Scientist: What is the target, and where on it does the binder sit?

Colleague: It is excinuclease ABC subunit C from Alphaproteobacteria, part of the bacterial machinery that cuts damaged DNA out for repair. The sequence may be only one domain of it.

Target sequence: MTEGAFLYIVRCADGSFYIGTTRTALEIRIAQHKAGTFDGYTCTRLPVTLVFSQWFDRVTDAIENERKLKKWSRAKKEAFIRGDFTALKELSARRSRHPPKPTEI

The site joins strands carrying Leu50, Val51, Phe52 and Phe56 to helices carrying Asn65, Lys68, Phe80, Ile81, Phe85 and Lys89. It is a greasy surface with basic residues around it, including Arg11 and Arg82, and an acidic one, Asp84, in a loop.

Scientist: The binder is an antibody Fv, with each chain numbered straight through from its first residue.

Starting heavy and light chains: VH: QVQLVQSGAEVKKPGESVKVSCKASGYSFEDEWFHWVRQAPGQGLEWMGWILLGLGMRQYNEKFKGRVTITADKSTSTAYMELSSLRSEDTAVYYCARLTGDKGYWGQGTTVTVSS VL: DIQMTQSPSSLSASVGDRVTITCKASQNVDDDLAWYQQKPGKAPKLLISSASTLQSGVPSRFSGSGSGTDFTLTISSLQPEDFATYFCQQTYLQIYTFGQGTKVEIK

Co-folded model of the target and the binder:
């Protein structure tokens, strides 16, 4: 018995992104987001638009990738979604893991 | 320097499959997008798909969905494109390509001829 | 799929001429557009990314402009090495489409 899932990204009204997985048909899950009937992040940020999806044969692979993408900055997510692989490569190479210096006040 | 070296020319009959390889050297293979693009004789460029190994992701041109499979082998730094159910219209030069920084890197091309 | 239409399909020009090639998308692609040059028997070469960003090592006589659906490649003063075929390519939402190409020939 194969247990796969979609990984998907929606763009919200405030320009933020929601990244999720679903074993449900993708069209149904996106309709739930658009209707505001999927409790959480997207229901307060309508309207939303599907901007990426990828099927994975194993749900665990979809979840692992969801966790990876959630850690990306908004700039990296935008570069990926618009197909700007040069920008995504540069943002990944320049990414610093140093903590941001607190603003002194 | 980054180099993309493709497998040699292929002659095929309609209904067969072809698998073209693209070996990368001179850089980390897993952090790159590999694209496949073809060009029929005297025609324009046609994008077939891409693979991103670091995330296990790939996308295909809908025209080829169901006939094209793009894969890669990290241990050999080699990307593959397989096109099935070949037709005479699939006669083309097939390129693999990488886009990094302010440069694009293209393989030398692989000619696939489909004739009855 | 997003369709990309180039104009003209071919043109004849002399060294020193200003050449303008247009590319029209069937729907908005923001500035996610690239221009390539291809010479016979060779792989394409990237000239311009993000509609207007000139690639390293590309002569400054090449420039790109536009956003949304209408894009232009300009060669301000054509040189002998510029006789080639030029392609636009959209990269909006990671689904790529090339224009049909514009062949620039010696007049």
């Amino acid at each position: 018995m194969t247990e796969g899932a979609f990984l998907y990204i929606v763009r919200c009204a405030d320009g933020s992104f929601y990244i999720g997985t679903t074993r449900t048909a993708l069209e149904i899950r996106i309709a739930q987001h658009k209707a505001g009937t999927f409790d959480g992040y997207t229901c307060t940020r309508l309207p939303v638009t599907l901007v990426f999806s990828q099927w994975f044969d194993r749900v665990t692979d979809a979840i692992e990738n969801e966790r990876k993408l959630k850690k990306w900055s908004r700039a990296k997510k935008e570069a990926f979604i618009r197909g700007d692989f040069t920008a995504l490569k540069e943002l990944s190479a320049r990414r610093s893991r140093h903590p941001p210096k607190p603003t002194e006040i | 320097q980054v180099q993309l070296v493709q497998s040699g020319a292929e002659v095929k009959k309609p209904g067969e499959s072809v698998k073209v390889s693209c070996k990368a050297s001179g850089y980390s293979f897993e952090d790159e997008w590999f694209h496949w693009v073809r060009q029929a004789p005297g025609q324009g460029l046609e994008w077939m798909g891409w693979i991103l190994l670091g995330l296990g992701m790939r996308q295909y041109n809908e025209k080829f969905k169901g006939r094209v499979t793009i894969t890669a082998d990290k241990s050999t730094s080699t990307a593959y494109m397989e096109l099935s159910s070949l037709r005479s219209e699939d006669t083309a030069v097939y390129y693999c390509a990488r886009l990094t920084g302010d440069k694009g890197y293209w393989g030398q091309g692989t000619t696939v001829t489909v004739s009855s | 799929d997003i369709q990309m239409t180039q104009s003209p399909s071919s043109l004849s020009a002399s060294v020193g001429d200003r050449v303008t090639i247009t590319c029209k998308a069937s729907q908005n692609v923001d500035d996610d557009l690239a221009w390539y040059q291809q010479k016979p028997g060779k792989a394409p070469k990237l000239l311009i990314s993000s509609a207007s960003t000139l690639q390293s090592g590309v002569p400054s006589r090449f420039s790109g402009s536009g956003s949304g659906t209408d894009f232009t490649l300009t060669i301000s003063s054509l040189q002998p090495e510029d006789f080639a075929t030029y392609f636009c390519q959209q990269t909006y939402l990671q689904i790529y489409t090339f224009g049909q190409g514009t062949k620039v020939e010696i007049k």

How does it hold on, and how firm is any of this?

Colleague: Every structure here, and every gain, loss or tie, is a computed estimate, not a measurement. In the starting model, heavy Trp33, Leu52 and Met57 pack on target Phe80, while heavy Leu55 packs on target Lys68 and Trp72. Light Leu93 packs on target Val51.

Scientist: Take heavy Y27E + heavy L55Q + light L93I + light Y96F. What happens?

Colleague: This mutant is predicted to bind more weakly, so the start remains the running best. Before the change, heavy Tyr27 in CDR-H1 hydrogen-bonds to target Lys89, and heavy Leu55 in CDR-H2 packs on target Lys68 and Trp72. Light Leu93 and Tyr96 are in CDR-L3, the latter only grazing target Gly83 and Phe85. The mutant's model is too uncertain to give new contacts, and four substitutions together leave the blame unassigned.

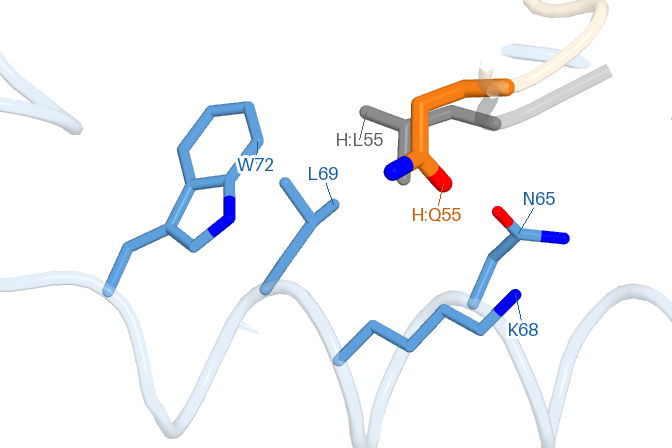
Heavy L55Q beside target Asn65, Lys68, Leu69 and Trp72, with the old side chain in gray, the new one in orange and the target residues in blue. Throughout, dashed lines are the polar contacts of just the one model drawn; only those that persist from model to model count as bonds in the text.

Scientist: And heavy L55N, by itself?

Colleague: It too is predicted to bind more weakly, and the start stays in place. Leu55 offers a greasy side chain to target Lys68 and Trp72, while its backbone hydrogen-bonds to target Asn65. Asparagine is shorter and polar, which probably suits the face of Trp72 less well. That is an inference from chemistry, since the new contacts can't be modelled reliably.

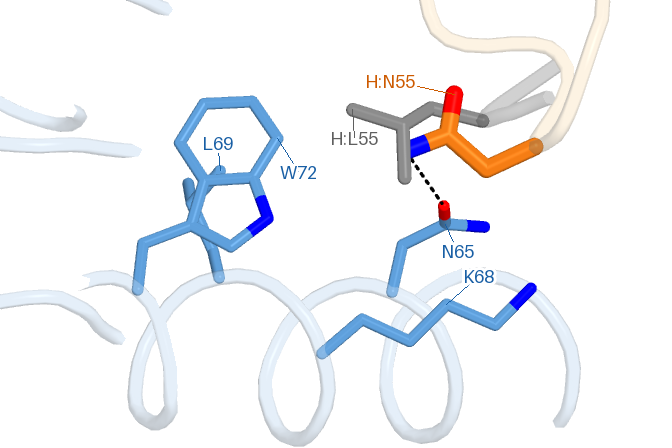
Heavy L55N with target Asn65, Lys68, Leu69 and Trp72.

Scientist: What about heavy S28D + heavy E32Y + heavy L53P + heavy G54I?

Colleague: Weaker binding is predicted again, and the running best is unchanged. Ser28 and Glu32 belong to CDR-H1, Leu53 and Gly54 to CDR-H2. Beforehand, Glu32 lightly touches target Lys89 and Gly54 lightly touches target Lys68; the other two have no lasting target contact. With no trustworthy view of the mutant's interface, the contacts don't explain the drop.

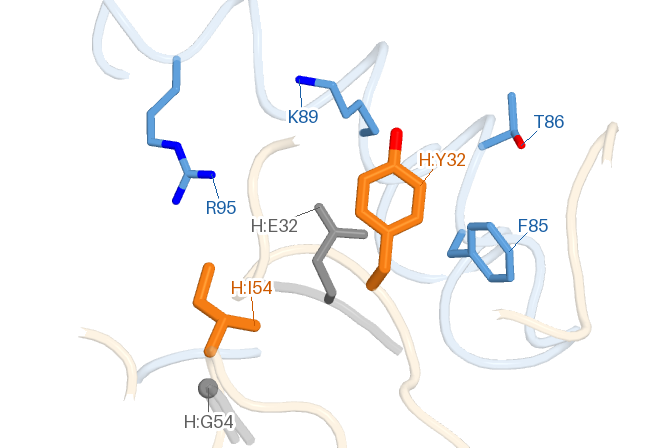
Heavy E32Y and heavy G54I near target Phe85, Thr86, Lys89 and Arg95.

Scientist: Now heavy E32D + heavy W50Y.

Colleague: The prediction is weaker binding, so this pair is not carried forward. Glu32 lies near target Lys89, and Trp50, in CDR-H2, makes slight contact with target Phe80. Aspartate keeps the negative charge and tyrosine keeps an aromatic ring, so neither swap is drastic. The model doesn't place the new side chains dependably, and the cause stays open.

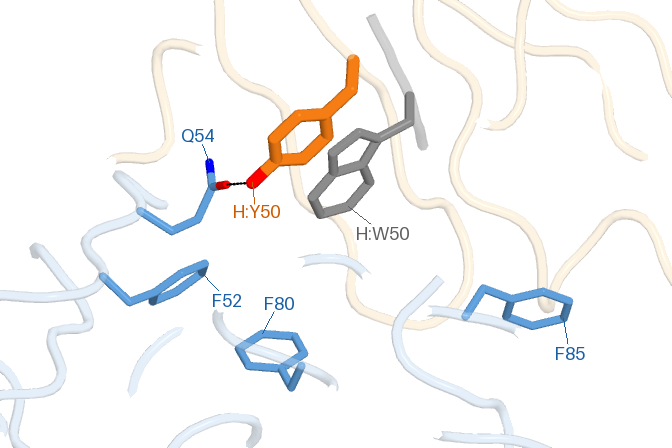
Heavy W50Y with target Phe52, Gln54, Phe80 and Phe85.

Scientist: Back to heavy position 55, with L55F alone?

Colleague: This mutant is predicted to bind far more tightly and becomes the running best. Phe55 keeps the backbone hydrogen bond to target Asn65 and the packing on Lys68 and Trp72, and adds packing on target Phe80. Heavy Asp31 and Met57 also gain target contacts, though light Gln94 stops packing on target Ile81. The likely reason is that a larger, aromatic side chain covers more of this greasy patch.

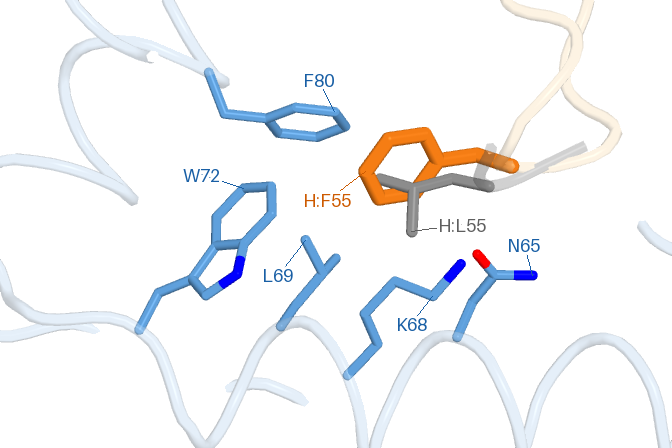
Heavy L55F with target Asn65, Lys68, Leu69, Trp72 and Phe80.

Scientist: With Phe55 in place, try heavy R58I + light D32F.

Colleague: The pair is predicted to bind far more tightly, and both substitutions are carried forward. In CDR-H2, position 58 hydrogen-bonds to target Gln54 through its own backbone, so the bond survives the change to isoleucine. In CDR-L1, Asp32 has no steady target contact, whereas Phe32 packs on target Val51, Ile81 and Arg82. Nearby, light Asp30 and Asp31 form salt bridges with target Arg11 and Arg82, and light Tyr92 hydrogen-bonds to the backbone of target Leu50. Phe32 plausibly helps by burying greasy surface, but the two substitutions are not separated.

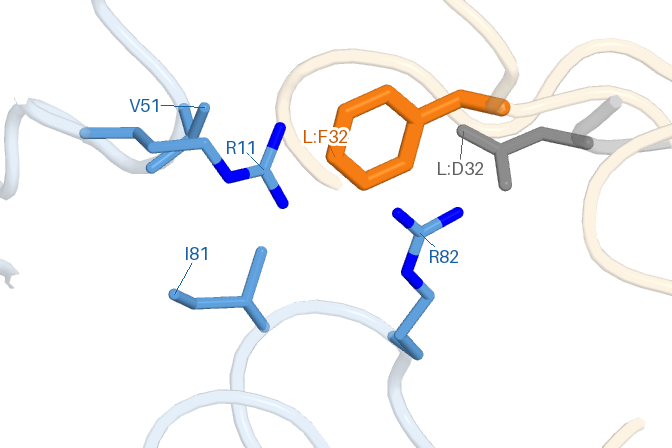
Light D32F with target Arg11, Val51, Ile81 and Arg82.

Scientist: Next, heavy L52I + light L93W on that design.

Colleague: It is predicted to bind far more weakly, and the running best stands. Heavy Ile52 still packs on target Phe80 and adds Phe85; light Trp93 keeps Leu93's contacts with target Leu50, Val51 and Phe52. The losses are nearby: light Asp30 no longer pairs with target Arg11, and light Tyr92 lets go of the Leu50 backbone. Tryptophan's bulk may disturb these neighbours, but the pair can't show which substitution does the harm.

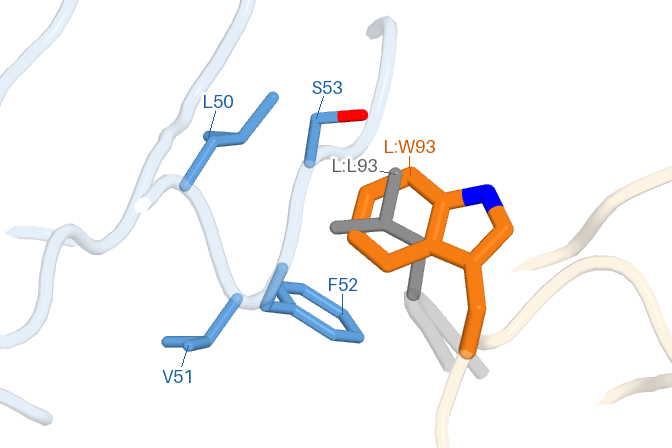
Light L93W with target Leu50, Val51, Phe52 and Ser53.

Scientist: And in CDR-H3, heavy G101S + heavy D102Y?

Colleague: Predicted binding is about the same, so the mutant is not adopted. Gly101 and Asp102 only graze the target at first. Ser101 then hydrogen-bonds to target Asp84, and Tyr102 packs on target Thr86, but heavy Thr100 loses its hydrogen bond to the backbone of target Gly83. That exchange may be why the balance hardly moves.

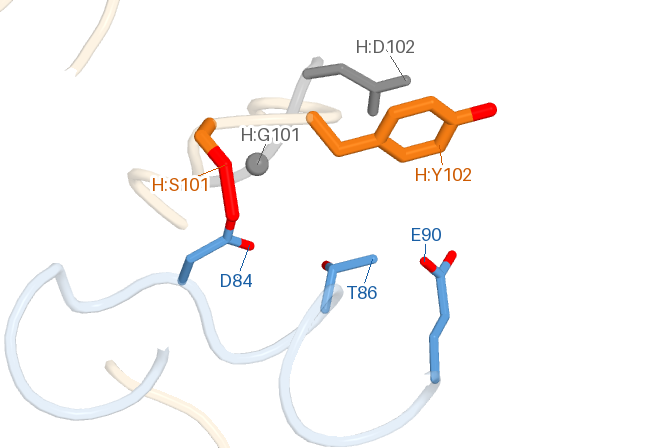
Heavy G101S and heavy D102Y with target Asp84, Thr86 and Glu90.

Scientist: Does heavy G101S alone behave differently?

Colleague: No, it is also predicted to bind about equally well, and the running best keeps Gly101. Ser101 now hydrogen-bonds to target Thr86, where glycine had only slight contact with Asp84 and Thr86. One more polar contact here seems to be worth little.

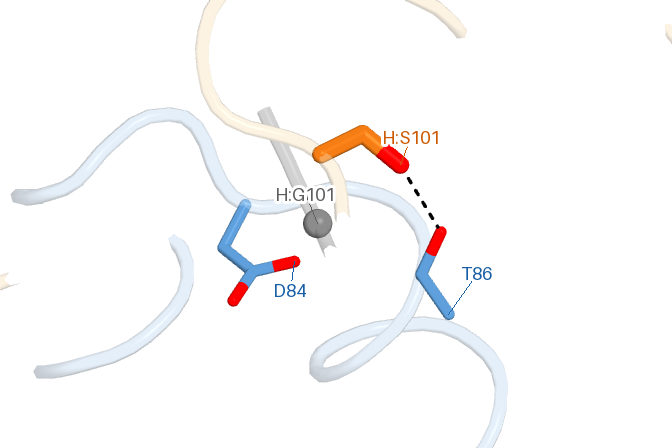
Heavy G101S with target Asp84 and Thr86.

Scientist: Then heavy F55W + heavy D102Y + light D30E + light L93M.

Colleague: This mutant is predicted to bind more tightly, and all four substitutions enter the running best. Trp55 keeps Phe55's contacts and adds packing on target Asn65 and Leu69. Light Glu30 preserves the salt bridge with target Arg11, and light Met93 keeps Leu50, Val51 and Phe52 while reaching Ser53. Heavy Tyr102 still only grazes Thr86. Broader aromatic cover from Trp55 may contribute, but the gain belongs to the group.

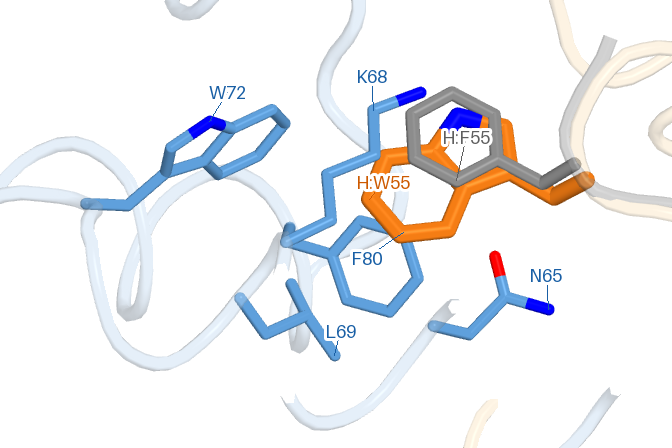
Heavy F55W with target Asn65, Lys68, Leu69, Trp72 and Phe80.

Scientist: From there, heavy D31R + heavy W33F + light F32L + light Y96K?

Colleague: Far weaker binding is predicted, and none of the four is kept. Heavy Trp33, in CDR-H1, packs on target Phe80, Gly83, Phe85 and Leu88, and light Phe32 packs on target Ile81 and Arg82. Heavy Asp31 and light Tyr96 touch the target only lightly. Phenylalanine and leucine are smaller than what they replace, and the other two swaps bring positive charge to a site already rich in it. Either could hurt, but the mutant's contacts are too uncertain to decide.

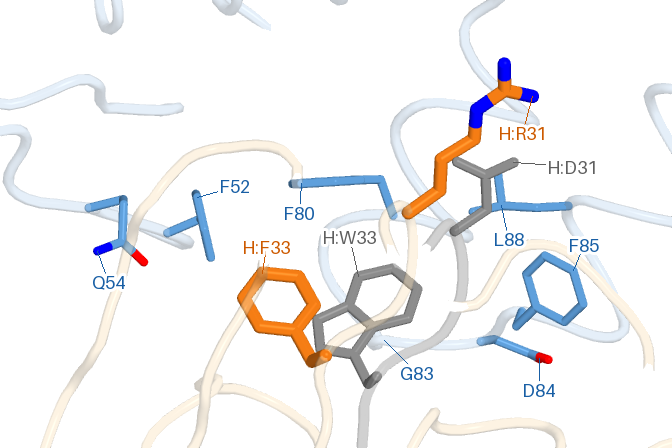
Heavy W33F and heavy D31R, laid onto the earlier design's pose, with target Phe52, Gln54, Phe80, Gly83, Asp84, Phe85 and Leu88.

Scientist: Consider heavy L52I + light E30Y + light F32Q + light Y92V.

Colleague: This one is predicted to bind far more weakly, leaving the running best alone. Light Tyr30 gives up the salt bridge with target Arg11, and Gln32 merely brushes Ile81 where Phe32 packed on it. Val92 cannot make Tyr92's side-chain hydrogen bond to the Leu50 backbone. Heavy Ile52 has only slight contact with target Phe80. A new salt bridge between heavy Glu32 and target Lys89 doesn't make up for these losses, whose shares are unknown.

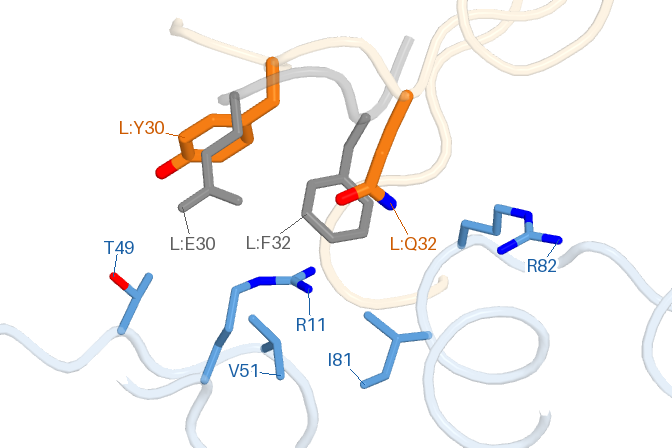
Light F32Q and light E30Y with target Arg11, Thr49, Val51, Ile81 and Arg82.

Scientist: What does heavy W33R do alone?

Colleague: It is predicted to bind far more weakly, so Trp33 stays. Arginine keeps packing on target Phe85 but loses Phe80, Gly83 and Leu88. Here too heavy Glu32 gains a salt bridge with target Lys89, without rescuing the mutant. A charged, non-aromatic side chain is probably a poor match for this greasy surface.

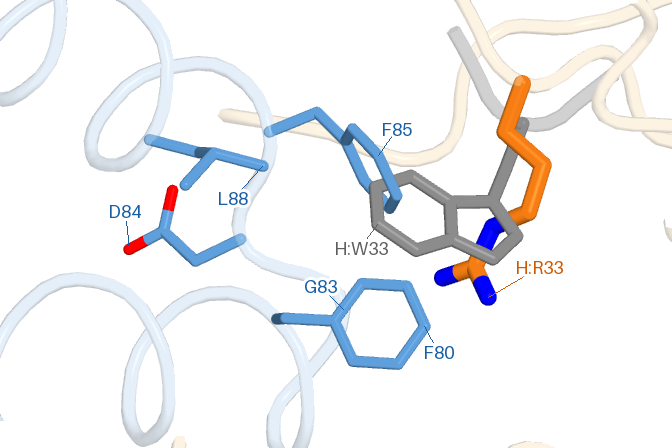
Heavy W33R with target Phe80, Gly83, Asp84, Phe85 and Leu88.

Scientist: And its neighbour, heavy E32P?

Colleague: Weaker binding is predicted, and Glu32 is retained. Pro32 still packs on target Phe85, as glutamate does. What disappears lies in CDR-H2: Trp55's packing on target Asn65 and Gln59's hydrogen bond to target Gln54. Proline's rigidity may unsettle the loop, though the contacts don't prove it.

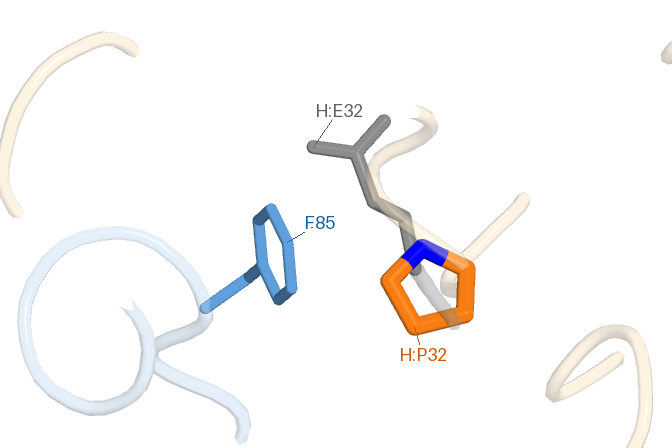
Heavy E32P with target Phe85.

Scientist: Now heavy L52T + heavy I58M + heavy Y102N + light M93S.

Colleague: The mutant is predicted to bind far more weakly, and the running best holds. Thr52 loses Leu52's packing on target Phe80, and light Ser93 keeps only Val51 of Met93's four target contacts. Heavy Met58 retains the backbone hydrogen bond to Gln54, while Asn102 has no steady contact. The whole binder also shifts on the target, costing heavy position 55 its backbone bond to Asn65. Losing greasy side chains at 52 and 93 plausibly matters, but the effects are not separated.

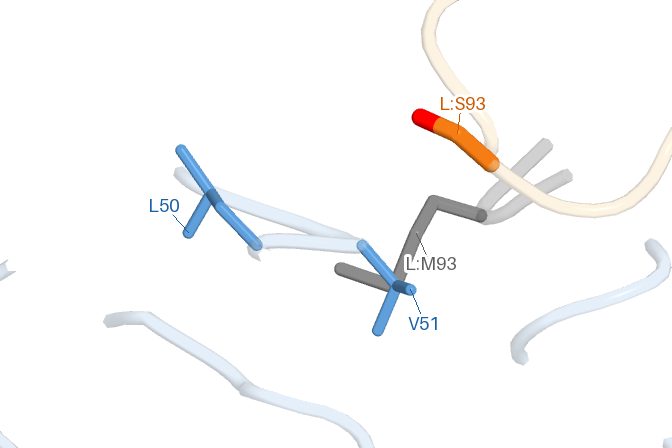
Light M93S, with the old binder laid onto the new pose, beside target Leu50 and Val51.

Scientist: How about heavy T100Q + light D31M + light S50R + light M93D?

Colleague: It is predicted to bind far more weakly and is not carried forward. Heavy Gln100 still packs on target Asp84. Light Met31 loses the salt bridge with target Arg82, and light Arg50, in CDR-L2, brings like charge near Arg82 while pairing with Asp84. Light Asp93 abandons the greasy strand residues that Met93 covered. Misplaced charge is a reasonable suspect, with no single substitution singled out.

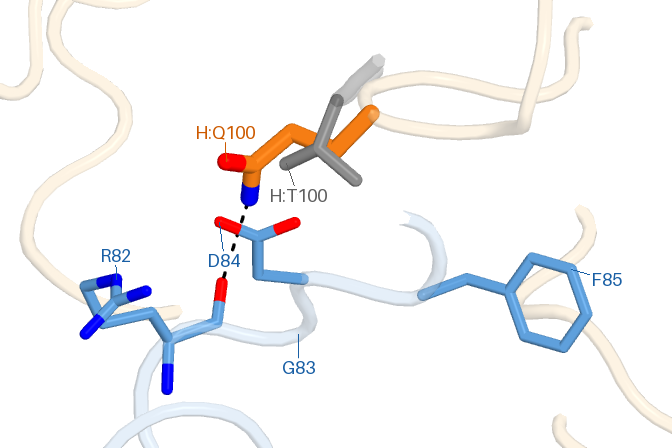
Heavy T100Q with target Arg82, Gly83, Asp84 and Phe85.

Scientist: Which design is best overall, then?

Colleague: The one carrying heavy L55W + heavy R58I + heavy D102Y + light D30E + light D32F + light L93M relative to the start. It is predicted to bind far more tightly than the starting design.

Final heavy and light chains: VH: QVQLVQSGAEVKKPGESVKVSCKASGYSFEDEWFHWVRQAPGQGLEWMGWILLGWGMIQYNEKFKGRVTITADKSTSTAYMELSSLRSEDTAVYYCARLTGYKGYWGQGTTVTVSS VL: DIQMTQSPSSLSASVGDRVTITCKASQNVEDFLAWYQQKPGKAPKLLISSASTLQSGVPSRFSGSGSGTDFTLTISSLQPEDFATYFCQQTYMQIYTFGQGTKVEIK

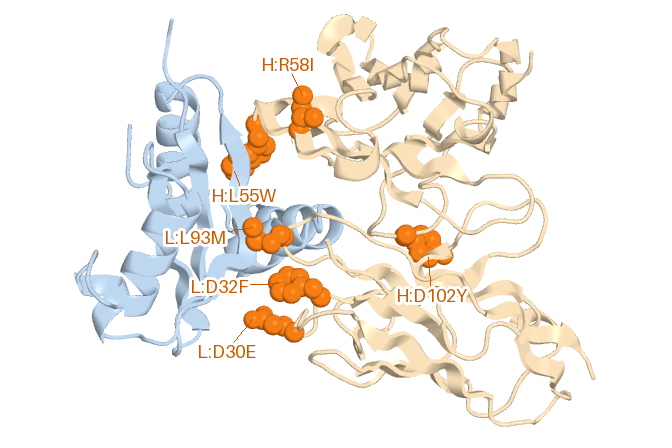
The whole final complex, with the target in pale blue, the binder in pale orange and the side chains that differ from the start as orange spheres.

Scientist: What does this target want from a binder?

Colleague: The predictions favor a large aromatic side chain at heavy position 55, against target Lys68, Trp72 and Phe80. Phenylalanine beats leucine on its own, tryptophan arrives in an improved group, and asparagine alone does worse. They also favor keeping heavy Trp33 against Phe80 and Phe85, since arginine there is costly.

Scientist: And the light chain?

Colleague: It seems to want a greasy side chain at 93 facing Leu50, Val51 and Phe52, with methionine in the best design and serine or aspartate only in much weaker groups. Phe32 suits Ile81 and Arg82, while acids at 30 and 31 answer Arg11 and Arg82. Tyr92 adds a hydrogen bond to the Leu50 backbone. These light-chain lessons all come from combined substitutions, so they are less certain.

Scientist: What should a designer avoid?

Colleague: Avoid polar replacements at heavy 55, arginine at heavy 33 and proline at heavy 32. Be wary of trimming heavy Leu52 or adding positive charge near Arg82, though neither is tested alone. Don't count on a new salt bridge to Lys89 to repair lost packing, and expect little from serine at heavy 101. The predictions favor covering the greasy centre first, then matching the basic edge with acids.